# Mutating a minibinder against a bacterial pyrophosphokinase

The target was bacterial 2-amino-4-hydroxy-6-hydroxymethyldihydropteridine pyrophosphokinase.

Target sequence: MMSSKIAISMGGNIGCVEDNFHIAVEALCRAGISMINVSPVFSTAPVDCPPGTPDFHNAALTACCTMAPLELLDLCKQLEYAAGRPECYPRNAPRPLDLDIILYGDLVFEHDRLQIPHPRALERRFVLEPLAAIAPEWIFPTTGLTVKQHFERLSMNR

Starting binder sequence: MTRDEIFKEIEEKMMKRIDELNKRGDKESKELALFLFVQFMNAKKAYEKHKDVEKAKAYVANIVEAYEEVEKEGFKLIKSDYEIIKLLKEFLNA

A model of the two together, with the target as the first chain:
């Protein structure tokens, strides 16, 4: 059975986000994701939002996974759905949890529902900063550069 | 049974059932296990950490609805599922 190293970005700004991240990590573990390492949580004040908008919170995790990429995507979507359900019974609730697959080993994957590496990860400090905290030497296969190198480039370019 | 005793029994049965569903490995069982786990952990946090009975009941109601939805879609519930549902409804009325 083949295992792949994965990186997932976690985000949210509704409810107790750190609790939501904790529950999500345990849910992933029970679903068969192993060797989970979680970054610190980084907070960002909302910009150009209505008054009272909560801060955004982001973290990253690295793990080992035996699921195929689309199976992992389905798991992430199901977890987002489950996490969002309680606040708006029982429909289209705002999601207190966003999960994005950033890296899946050295795979370059193109599909209607999923692109790996995530197509906007290299533009997003809220992805690269948490990931650099726990996996600075992991490589984006599309560029050959490390997470740390991309984070440094993004910080220089703004 | 008191509301606290009902909740503890729900936890014991629910966690066992979630593990069983995950071990089955089929898509529908894993989807149900995931939903049950997340809803129950939120109910537990609301009930035990925040002492918010109304919020805990909202999460419990979502679990009852999920069981009803999967059964209507043809998912085969077993005896332990019906025992859990009974306890969940008792919690809602306590």
């Amino acid at each position: 059975m083949m295992s792949s190293k994965i990186a997932i970005s976690m985000g949210g700004n509704i409810g107790c986000v750190e609790d939501n991240f904790h529950i999500a990590v345990e849910a992933l573990c029970r679903a068969g994701i192993s060797m989970i390492n979680v970054s610190p949580v980084f907070s960002t004040a909302p910009v150009d939002c209505p008054p009272g908008t909560p801060d955004f919170h982001n973290a990253a995790l690295t793990a080992c996974c035996t699921m195929a990429p689309l199976e992992l995507l389905d798991l992430c979507k199901q977890l987002e759905y489950a996490a969002g359900r309680p606040e708006c019974y029982p429909r289209n609730a705002p999601r207190p949890l966003d999960l994005d697959i950033i890296l899946y080993g050295d795979l370059v994957f193109e599909h209607d529902r999923l692109q790996i590496p995530h197509p906007r990860a290299l533009e997003r400090r809220f992805v690269l900063e948490p990931l650099a905290a726990i996996a600075p030497e992991w490589i984006f296969p599309t560029t050959g550069l490390t997470v740390k190198q991309h984070f440094e480039r993004l910080s220089m370019n703004r | 049974m008191t509301r606290d005793e009902i909740f503890k029994e729900i936890e014991e049965k629910m966690m066992k059932r979630i593990d069983e569903l995950n071990k089955r490995g089929d898509k529908e069982s894993k989807e149900l296990a995931l939903f049950l786990f997340v809803q129950f952990m939120n109910a537990k946090k609301a009930y035990e950490k925040h002492k918010d009975v109304e919020k805990a009941k909202a999460y419990v109601a979502n679990i009852v609805e999920a069981y009803e939805e999967v059964e209507k879609e043809g998912f085969k519930l077993i005896k332990s599922d019906y025992e859990i549902i009974k306890l969940l409804k008792e919690f809602l009325n306590a």

All structures and binding changes described here were predicted computationally rather than measured.

## The middle of binder helix 2

The starting binder served as the first parent, the design to beat. Its phenylalanine 37, which lay against target Glu26, Ala27 and Arg30, was mutated to arginine. Predicted affinity was far lower than the parent's, and no reliable binding position emerged. Losing the ring and placing a positive charge beside target Arg30 may both have hurt.

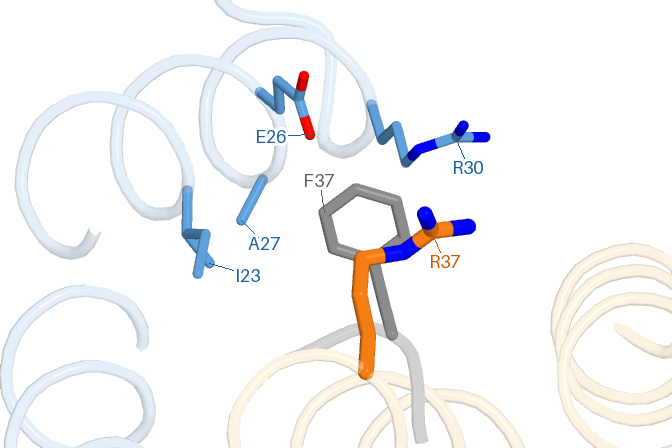
Phenylalanine 37 to arginine near target Glu26, Ala27 and Arg30, with the old side chain gray, the new orange and target residues blue. Only one of the repeated predictions is pictured each time, with dashes for its possible hydrogen bonds; the text follows the consensus of the predictions, so the two can differ.

The next variant changed glutamate 31 to aspartate, leucine 34 to glutamate and asparagine 62 to valine. Glu31 had hydrogen-bonded to target Gln78, Leu34 had contacted Ala27, Leu75, Gln78 and Leu79, and Asn62 had grazed Arg85 and Pro86. Together, the mutations were predicted to disfavor complex formation strongly. The binder could not be placed reliably, perhaps because Glu34 brought charge to a largely nonpolar patch.

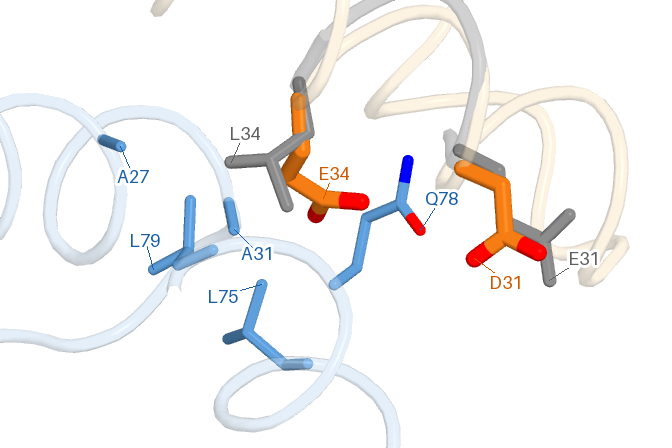
Leucine 34 to glutamate and glutamate 31 to aspartate near target Leu75, Gln78 and Leu79.

Phenylalanine 35 to tryptophan, phenylalanine 37 to tyrosine and glutamate 69 to glycine were tested together. Phe35 had rested on target Tyr81, Ala82 and Arg85, Phe37 on the patch around Ala27, and Glu69 had no steady partner. This variant was predicted to bind less tightly than the parent. Both new rings kept their contacts, but binder Tyr59 left target Pro86. Glycine may have loosened helix 3, which carried Tyr59.

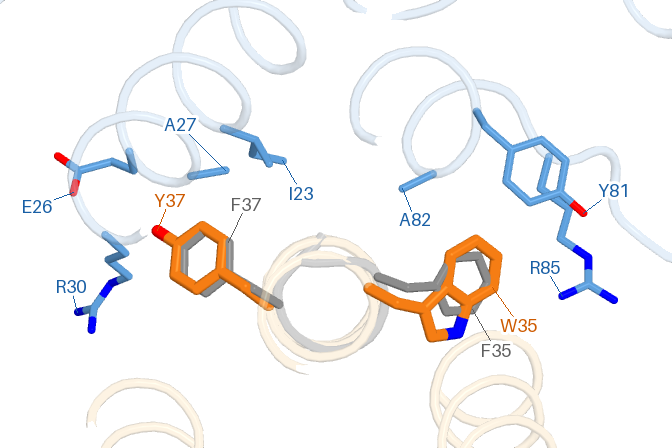
Phenylalanine 35 to tryptophan and phenylalanine 37 to tyrosine near target Ala27, Arg30, Tyr81 and Ala82.

Another variant combined phenylalanine 37 to glutamine, methionine 41 to isoleucine and glutamate 65 to tyrosine. The old residues had respectively covered the target's Ala27 patch, touched its Ile23 and formed a salt bridge with its Arg85. Predicted affinity fell sharply, and the complex was left uncertain. Losing the ring at 37 was a plausible but unisolated cause.

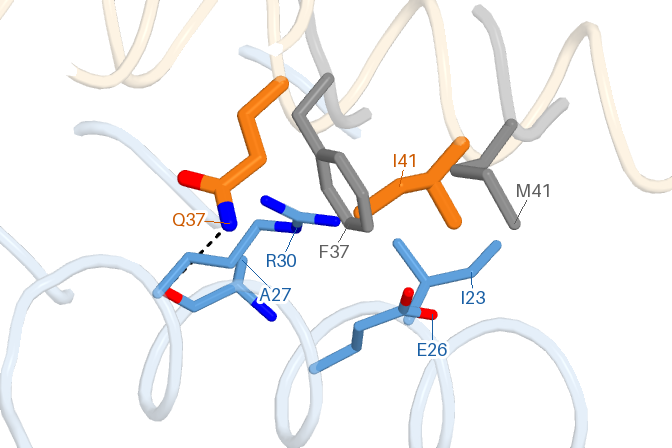
Phenylalanine 37 to glutamine and methionine 41 to isoleucine near target Ile23 and Ala27.

Valine 38, seated against target Ile23 and Ala82, was changed to leucine. Modelled engagement was reduced. Leu38 left Ile23 and contacted target Ala27, Gln78, Leu79 and Ala82, while binder Glu31 lost target Gln78 and binder Phe35 lost target Tyr81. The larger side chain probably disturbed a close fit.

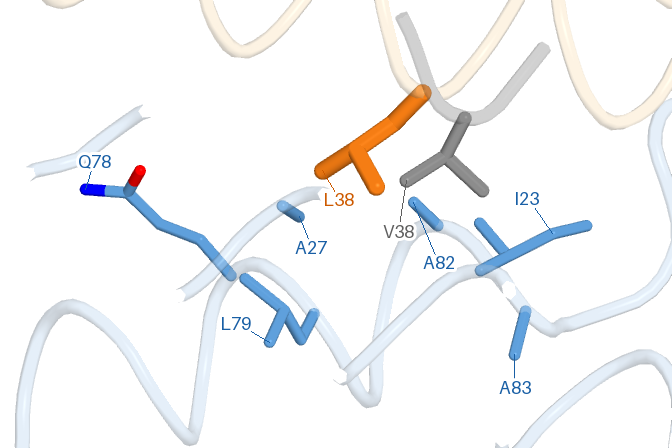
Valine 38 to leucine near target Ile23, Leu79 and Ala82.

Leucine 34 to lysine, phenylalanine 35 to lysine and phenylalanine 37 to histidine replaced residues lying against the target's Leu75, Tyr81 and Ala27 patches, respectively. The computed interaction was much weaker than the parent's, with no dependable binding arrangement. Too much hydrophobic surface had probably been removed.

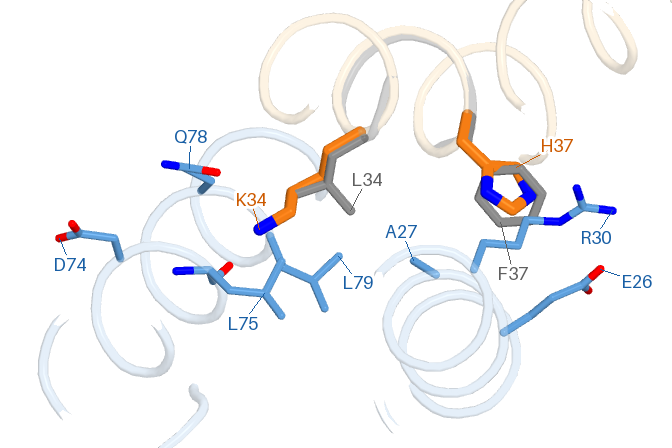
Leucine 34 to lysine and phenylalanine 37 to histidine, overlaid on the parent's pose near target Ala27, Leu75 and Leu79.

## Around target Arg30

Aspartate 19 to valine, phenylalanine 37 to arginine and glutamate 65 to methionine were then combined. Binder Asp19 and Phe37 had both met target Arg30, and binder Glu65 had paired with target Arg85. Predicted affinity was far lower, and placement was again uncertain. Arg37 had done this alone, so the cost of removing the salt bridges could not be judged.

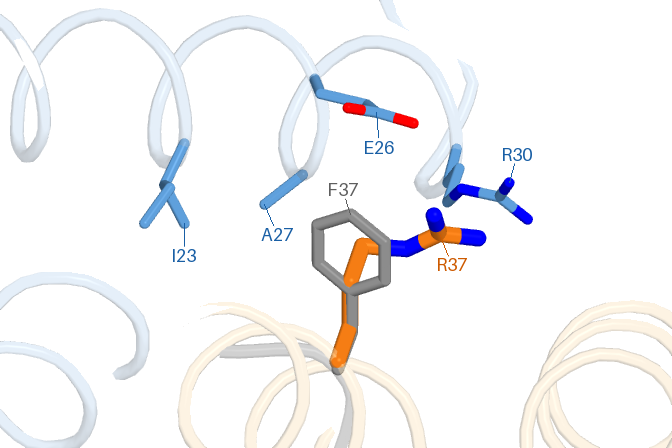
Phenylalanine 37 to arginine, overlaid on the parent's pose near target Glu26, Ala27 and Arg30.

In helix 1, asparagine 22, which hydrogen-bonded to the backbone of target Arg30, was mutated to leucine. The mutation was predicted to favor complex formation, and this variant became the parent. Leu22 lay against Arg30, and binder Glu31 now bonded to target Gln78 through its own backbone. Arginine has a nonpolar stem, and covering it may have been worth more than an exposed hydrogen bond.

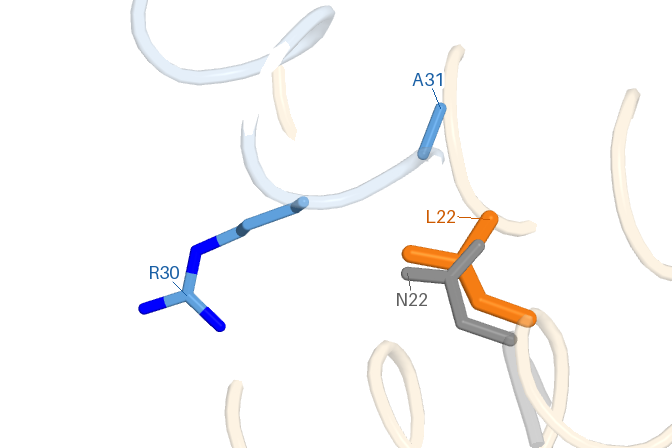
Asparagine 22 to leucine near target Arg30 and Ala31.

## The ends of helix 2 and nearby helix 3

The next mutations were glutamate 31 to leucine, lysine 45 to phenylalanine and asparagine 62 to serine. Glu31 had contacted target Gln78, Lys45 had formed a salt bridge with target Asp19, and Asn62 had brushed target Pro86. The variant was predicted to bind more tightly, and all three mutations passed into the new parent. Leu31 kept the Gln78 contacts, Ser62 stayed marginal, and Phe45 spread across target Asp19, His22 and Ile23. Binder His50 also gained a hydrogen bond to target Asp19. The ring's broader coverage was a likely contributor, although it was not tested alone.

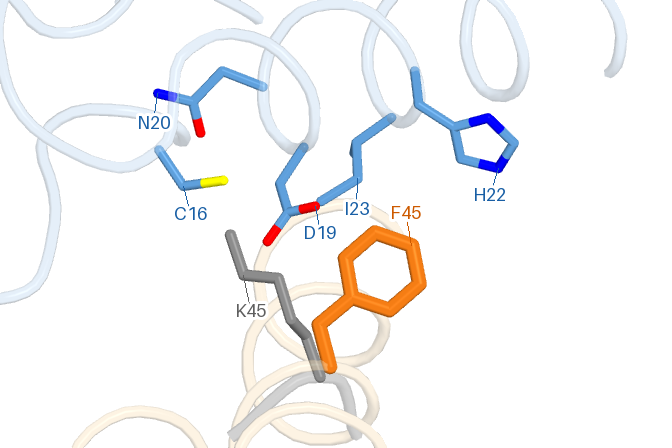
Lysine 45 to phenylalanine near target Asp19, His22 and Ile23.

Leucine 32 to glutamate, phenylalanine 45 to aspartate and lysine 49 to leucine followed. Leu32 had skimmed target Gln78, Phe45 had covered target Asp19, His22 and Ile23, and Lys49 had paired with that aspartate. Predicted affinity fell. Glu32 remained peripheral, Leu49 had no steady partner, and binder His50 lost its hydrogen bond. Asp45 sat close to target Asp19, suggesting that repulsion compounded the loss of the ring and salt bridge.

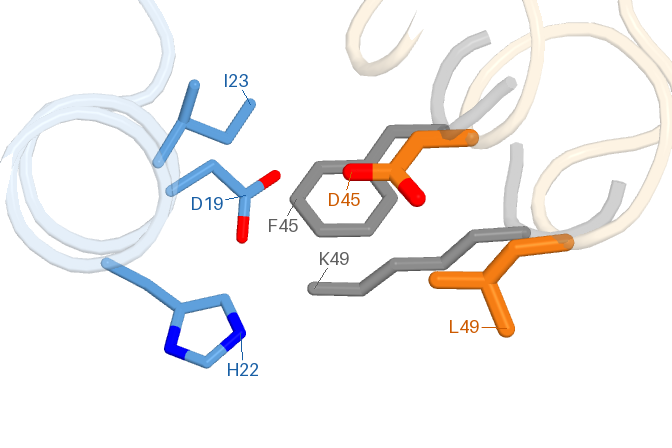
Phenylalanine 45 to aspartate and lysine 49 to leucine near target Asp19, His22 and Ile23.

Lysine 55, in helix 3 and without a steady target contact, was changed to glutamate. Modelled engagement was reduced. Glu55 had no steady contact either, and although hydrogen bonds shifted at binder Leu31 and Gln39, the contacts offered no clear explanation.

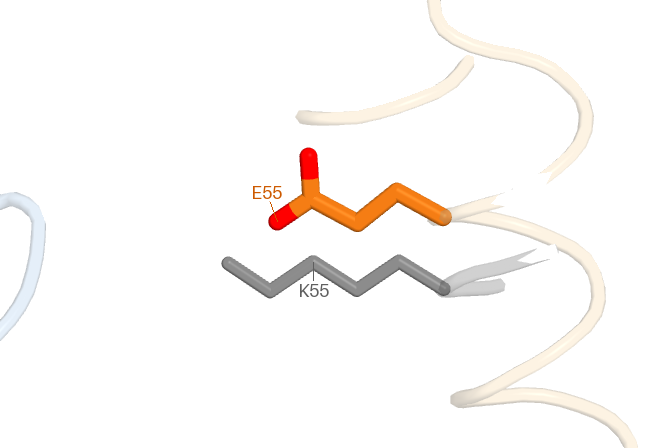
Lysine 55 to glutamate, with no target residue close enough to draw.

## Facing the target from Leu75 to Pro86

One variant joined leucine 34 to isoleucine, valine 38 to isoleucine and tyrosine 59 to glutamate. In the parent, Leu34 touched target Leu75 and Leu79, Val38 touched Ile23 and Ala82, and Tyr59 touched Pro86. The computed interaction was weaker. Both isoleucines reached additional target residues, whereas Glu59 lost Pro86. That loss or crowding at 38 might have outweighed the added contacts.

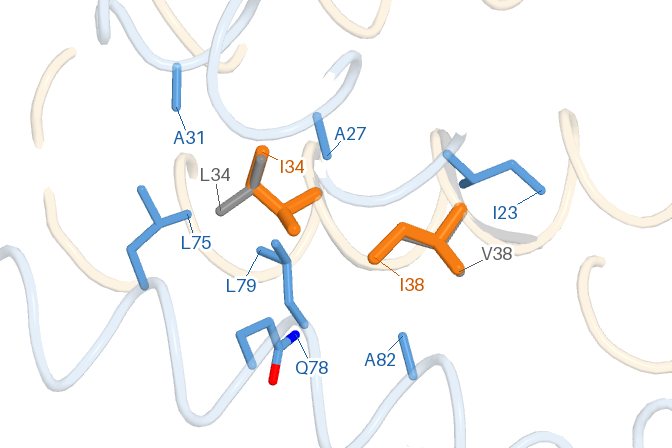
Leucine 34 to isoleucine and valine 38 to isoleucine near target Ile23, Leu75, Leu79 and Ala82.

Leucine 34 to lysine was next tested alone, replacing the residue against target Leu75 and Leu79. Predicted affinity was far lower. Lys34 still touched both leucines and hydrogen-bonded to target Gln78, while binder Leu31 and Gln39 lost hydrogen bonds. The new bond probably could not repay the cost of drawing a charged group out of water into nonpolar surroundings.

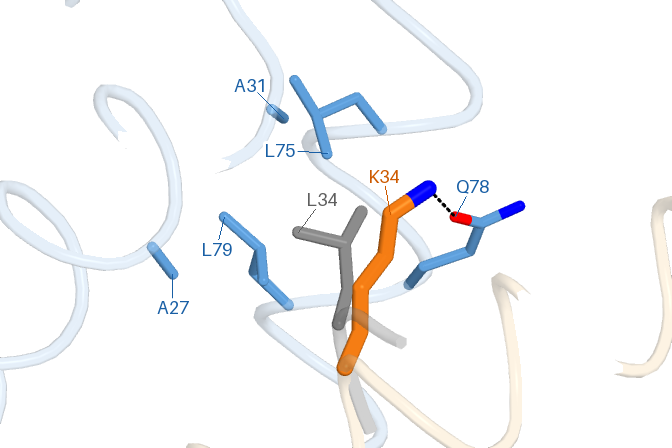
Leucine 34 to lysine near target Leu75, Gln78 and Leu79.

Leucine 31, which touched target Gln78 and bonded to it through the binder backbone, was changed to isoleucine. The mutation was predicted to leave complex formation essentially unaffected, so the parent stayed. Ile31 kept both interactions, suggesting that neither required leucine's shape. Binder Leu34 shifted from the target leucines to target Ala31 without apparent cost.

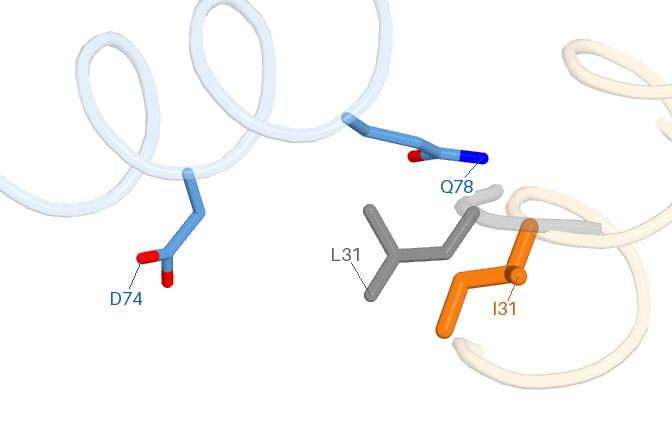
Leucine 31 to isoleucine near target Asp74 and Gln78.

Glutamine 39, which lay against target Arg85 and hydrogen-bonded to its backbone, was mutated to arginine. This variant was predicted to bind about as tightly as the parent and was not carried forward. Arg39 bonded instead to the backbone of target Tyr81 and Ala82, apparently an even exchange.

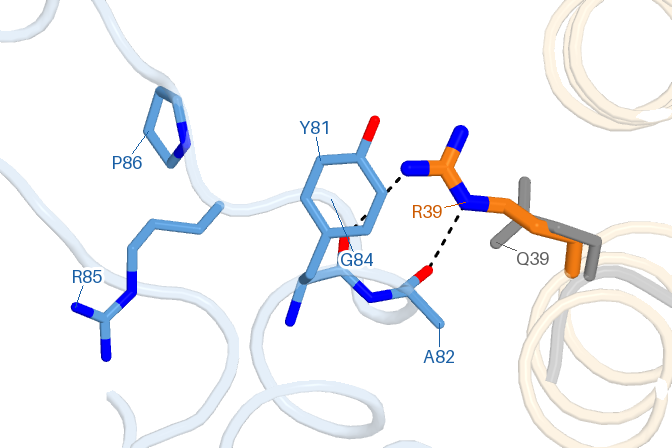
Glutamine 39 to arginine near target Tyr81, Ala82 and Arg85.

Glutamine 39 to arginine was also combined with isoleucine 78 to valine and isoleucine 85 to glutamine. Gln39 had bonded to target Arg85, while neither binder isoleucine had a steady target contact. Predicted affinity stayed about level, and the parent was retained. Arg39 bonded to the backbone of target Tyr81, Ala82 and Gly84. The other two residues remained off the interface, which probably explained their tolerance.

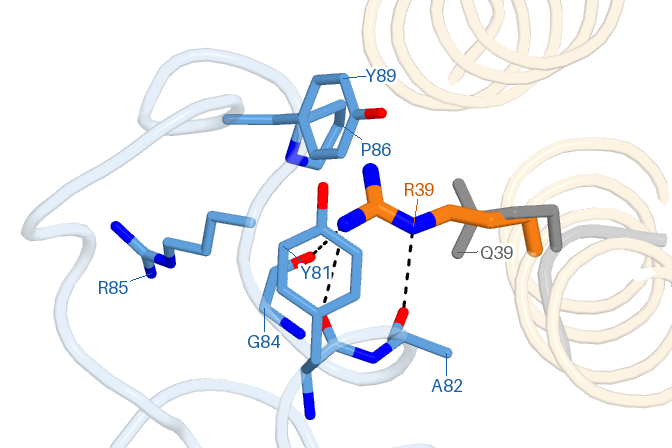
Glutamine 39 to arginine near target Tyr81, Ala82 and Gly84.

Aspartate 19 to glutamate, leucine 31 to alanine and isoleucine 78 to valine formed another variant. Binder Asp19 had paired with target Arg30, Leu31 had met target Gln78, and Ile78 had no steady partner. Modelled engagement was comparable, leaving the parent in place. Glu19 and Ala31 only grazed their former partners, suggesting that neither original interaction was essential.

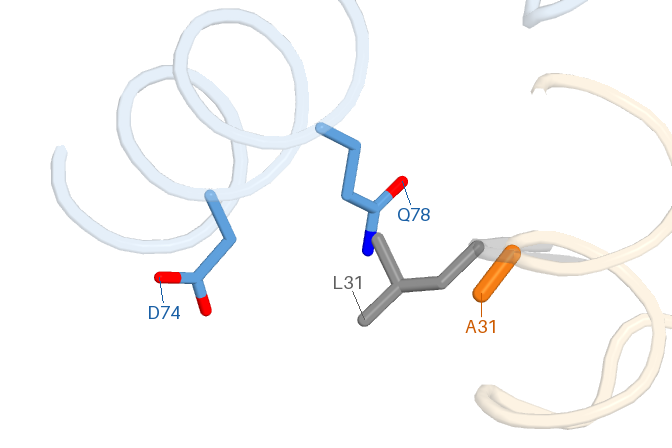
Leucine 31 to alanine near target Asp74 and Gln78.

## What the target favors

The best design carried asparagine 22 to leucine, glutamate 31 to leucine, lysine 45 to phenylalanine and asparagine 62 to serine. It was predicted to bind far better than the starting binder, with a confidently modelled interface.

Final binder sequence: MTRDEIFKEIEEKMMKRIDELLKRGDKESKLLALFLFVQFMNAKFAYEKHKDVEKAKAYVASIVEAYEEVEKEGFKLIKSDYEIIKLLKEFLNA

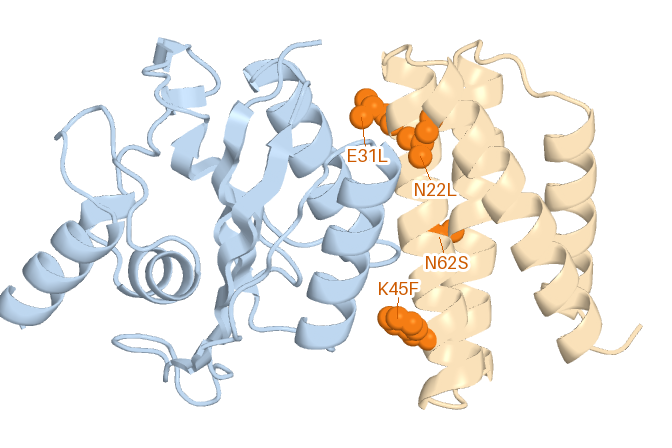
The final complex, with the target pale blue, the binder pale orange and side chains that differ from the start as orange spheres.

The predictions favor a hydrophobic face on binder helix 2: leucine at 34 toward target Leu75 and Leu79, phenylalanine at 37 across Ile23, Glu26, Ala27 and Arg30, and compact valine at 38 against Ile23 and Ala82. In helix 1, they prefer leucine to asparagine at 22, against target Arg30.

Combined mutations give less direct support for binder Phe35 against target Tyr81 and Ala82, Phe45 against His22 and Ile23, Tyr59 against Pro86, and Lys49 paired with target Asp19. Binder position 31 tolerates leucine, isoleucine or alanine, and position 39 accepts glutamine or arginine as a hydrogen-bond donor to the target backbone.

The predictions argue against positive charge at binder positions 34 and 37, extra bulk at 38 and glutamate at 55, and probably against acidic side chains at 34 or beside target Asp19.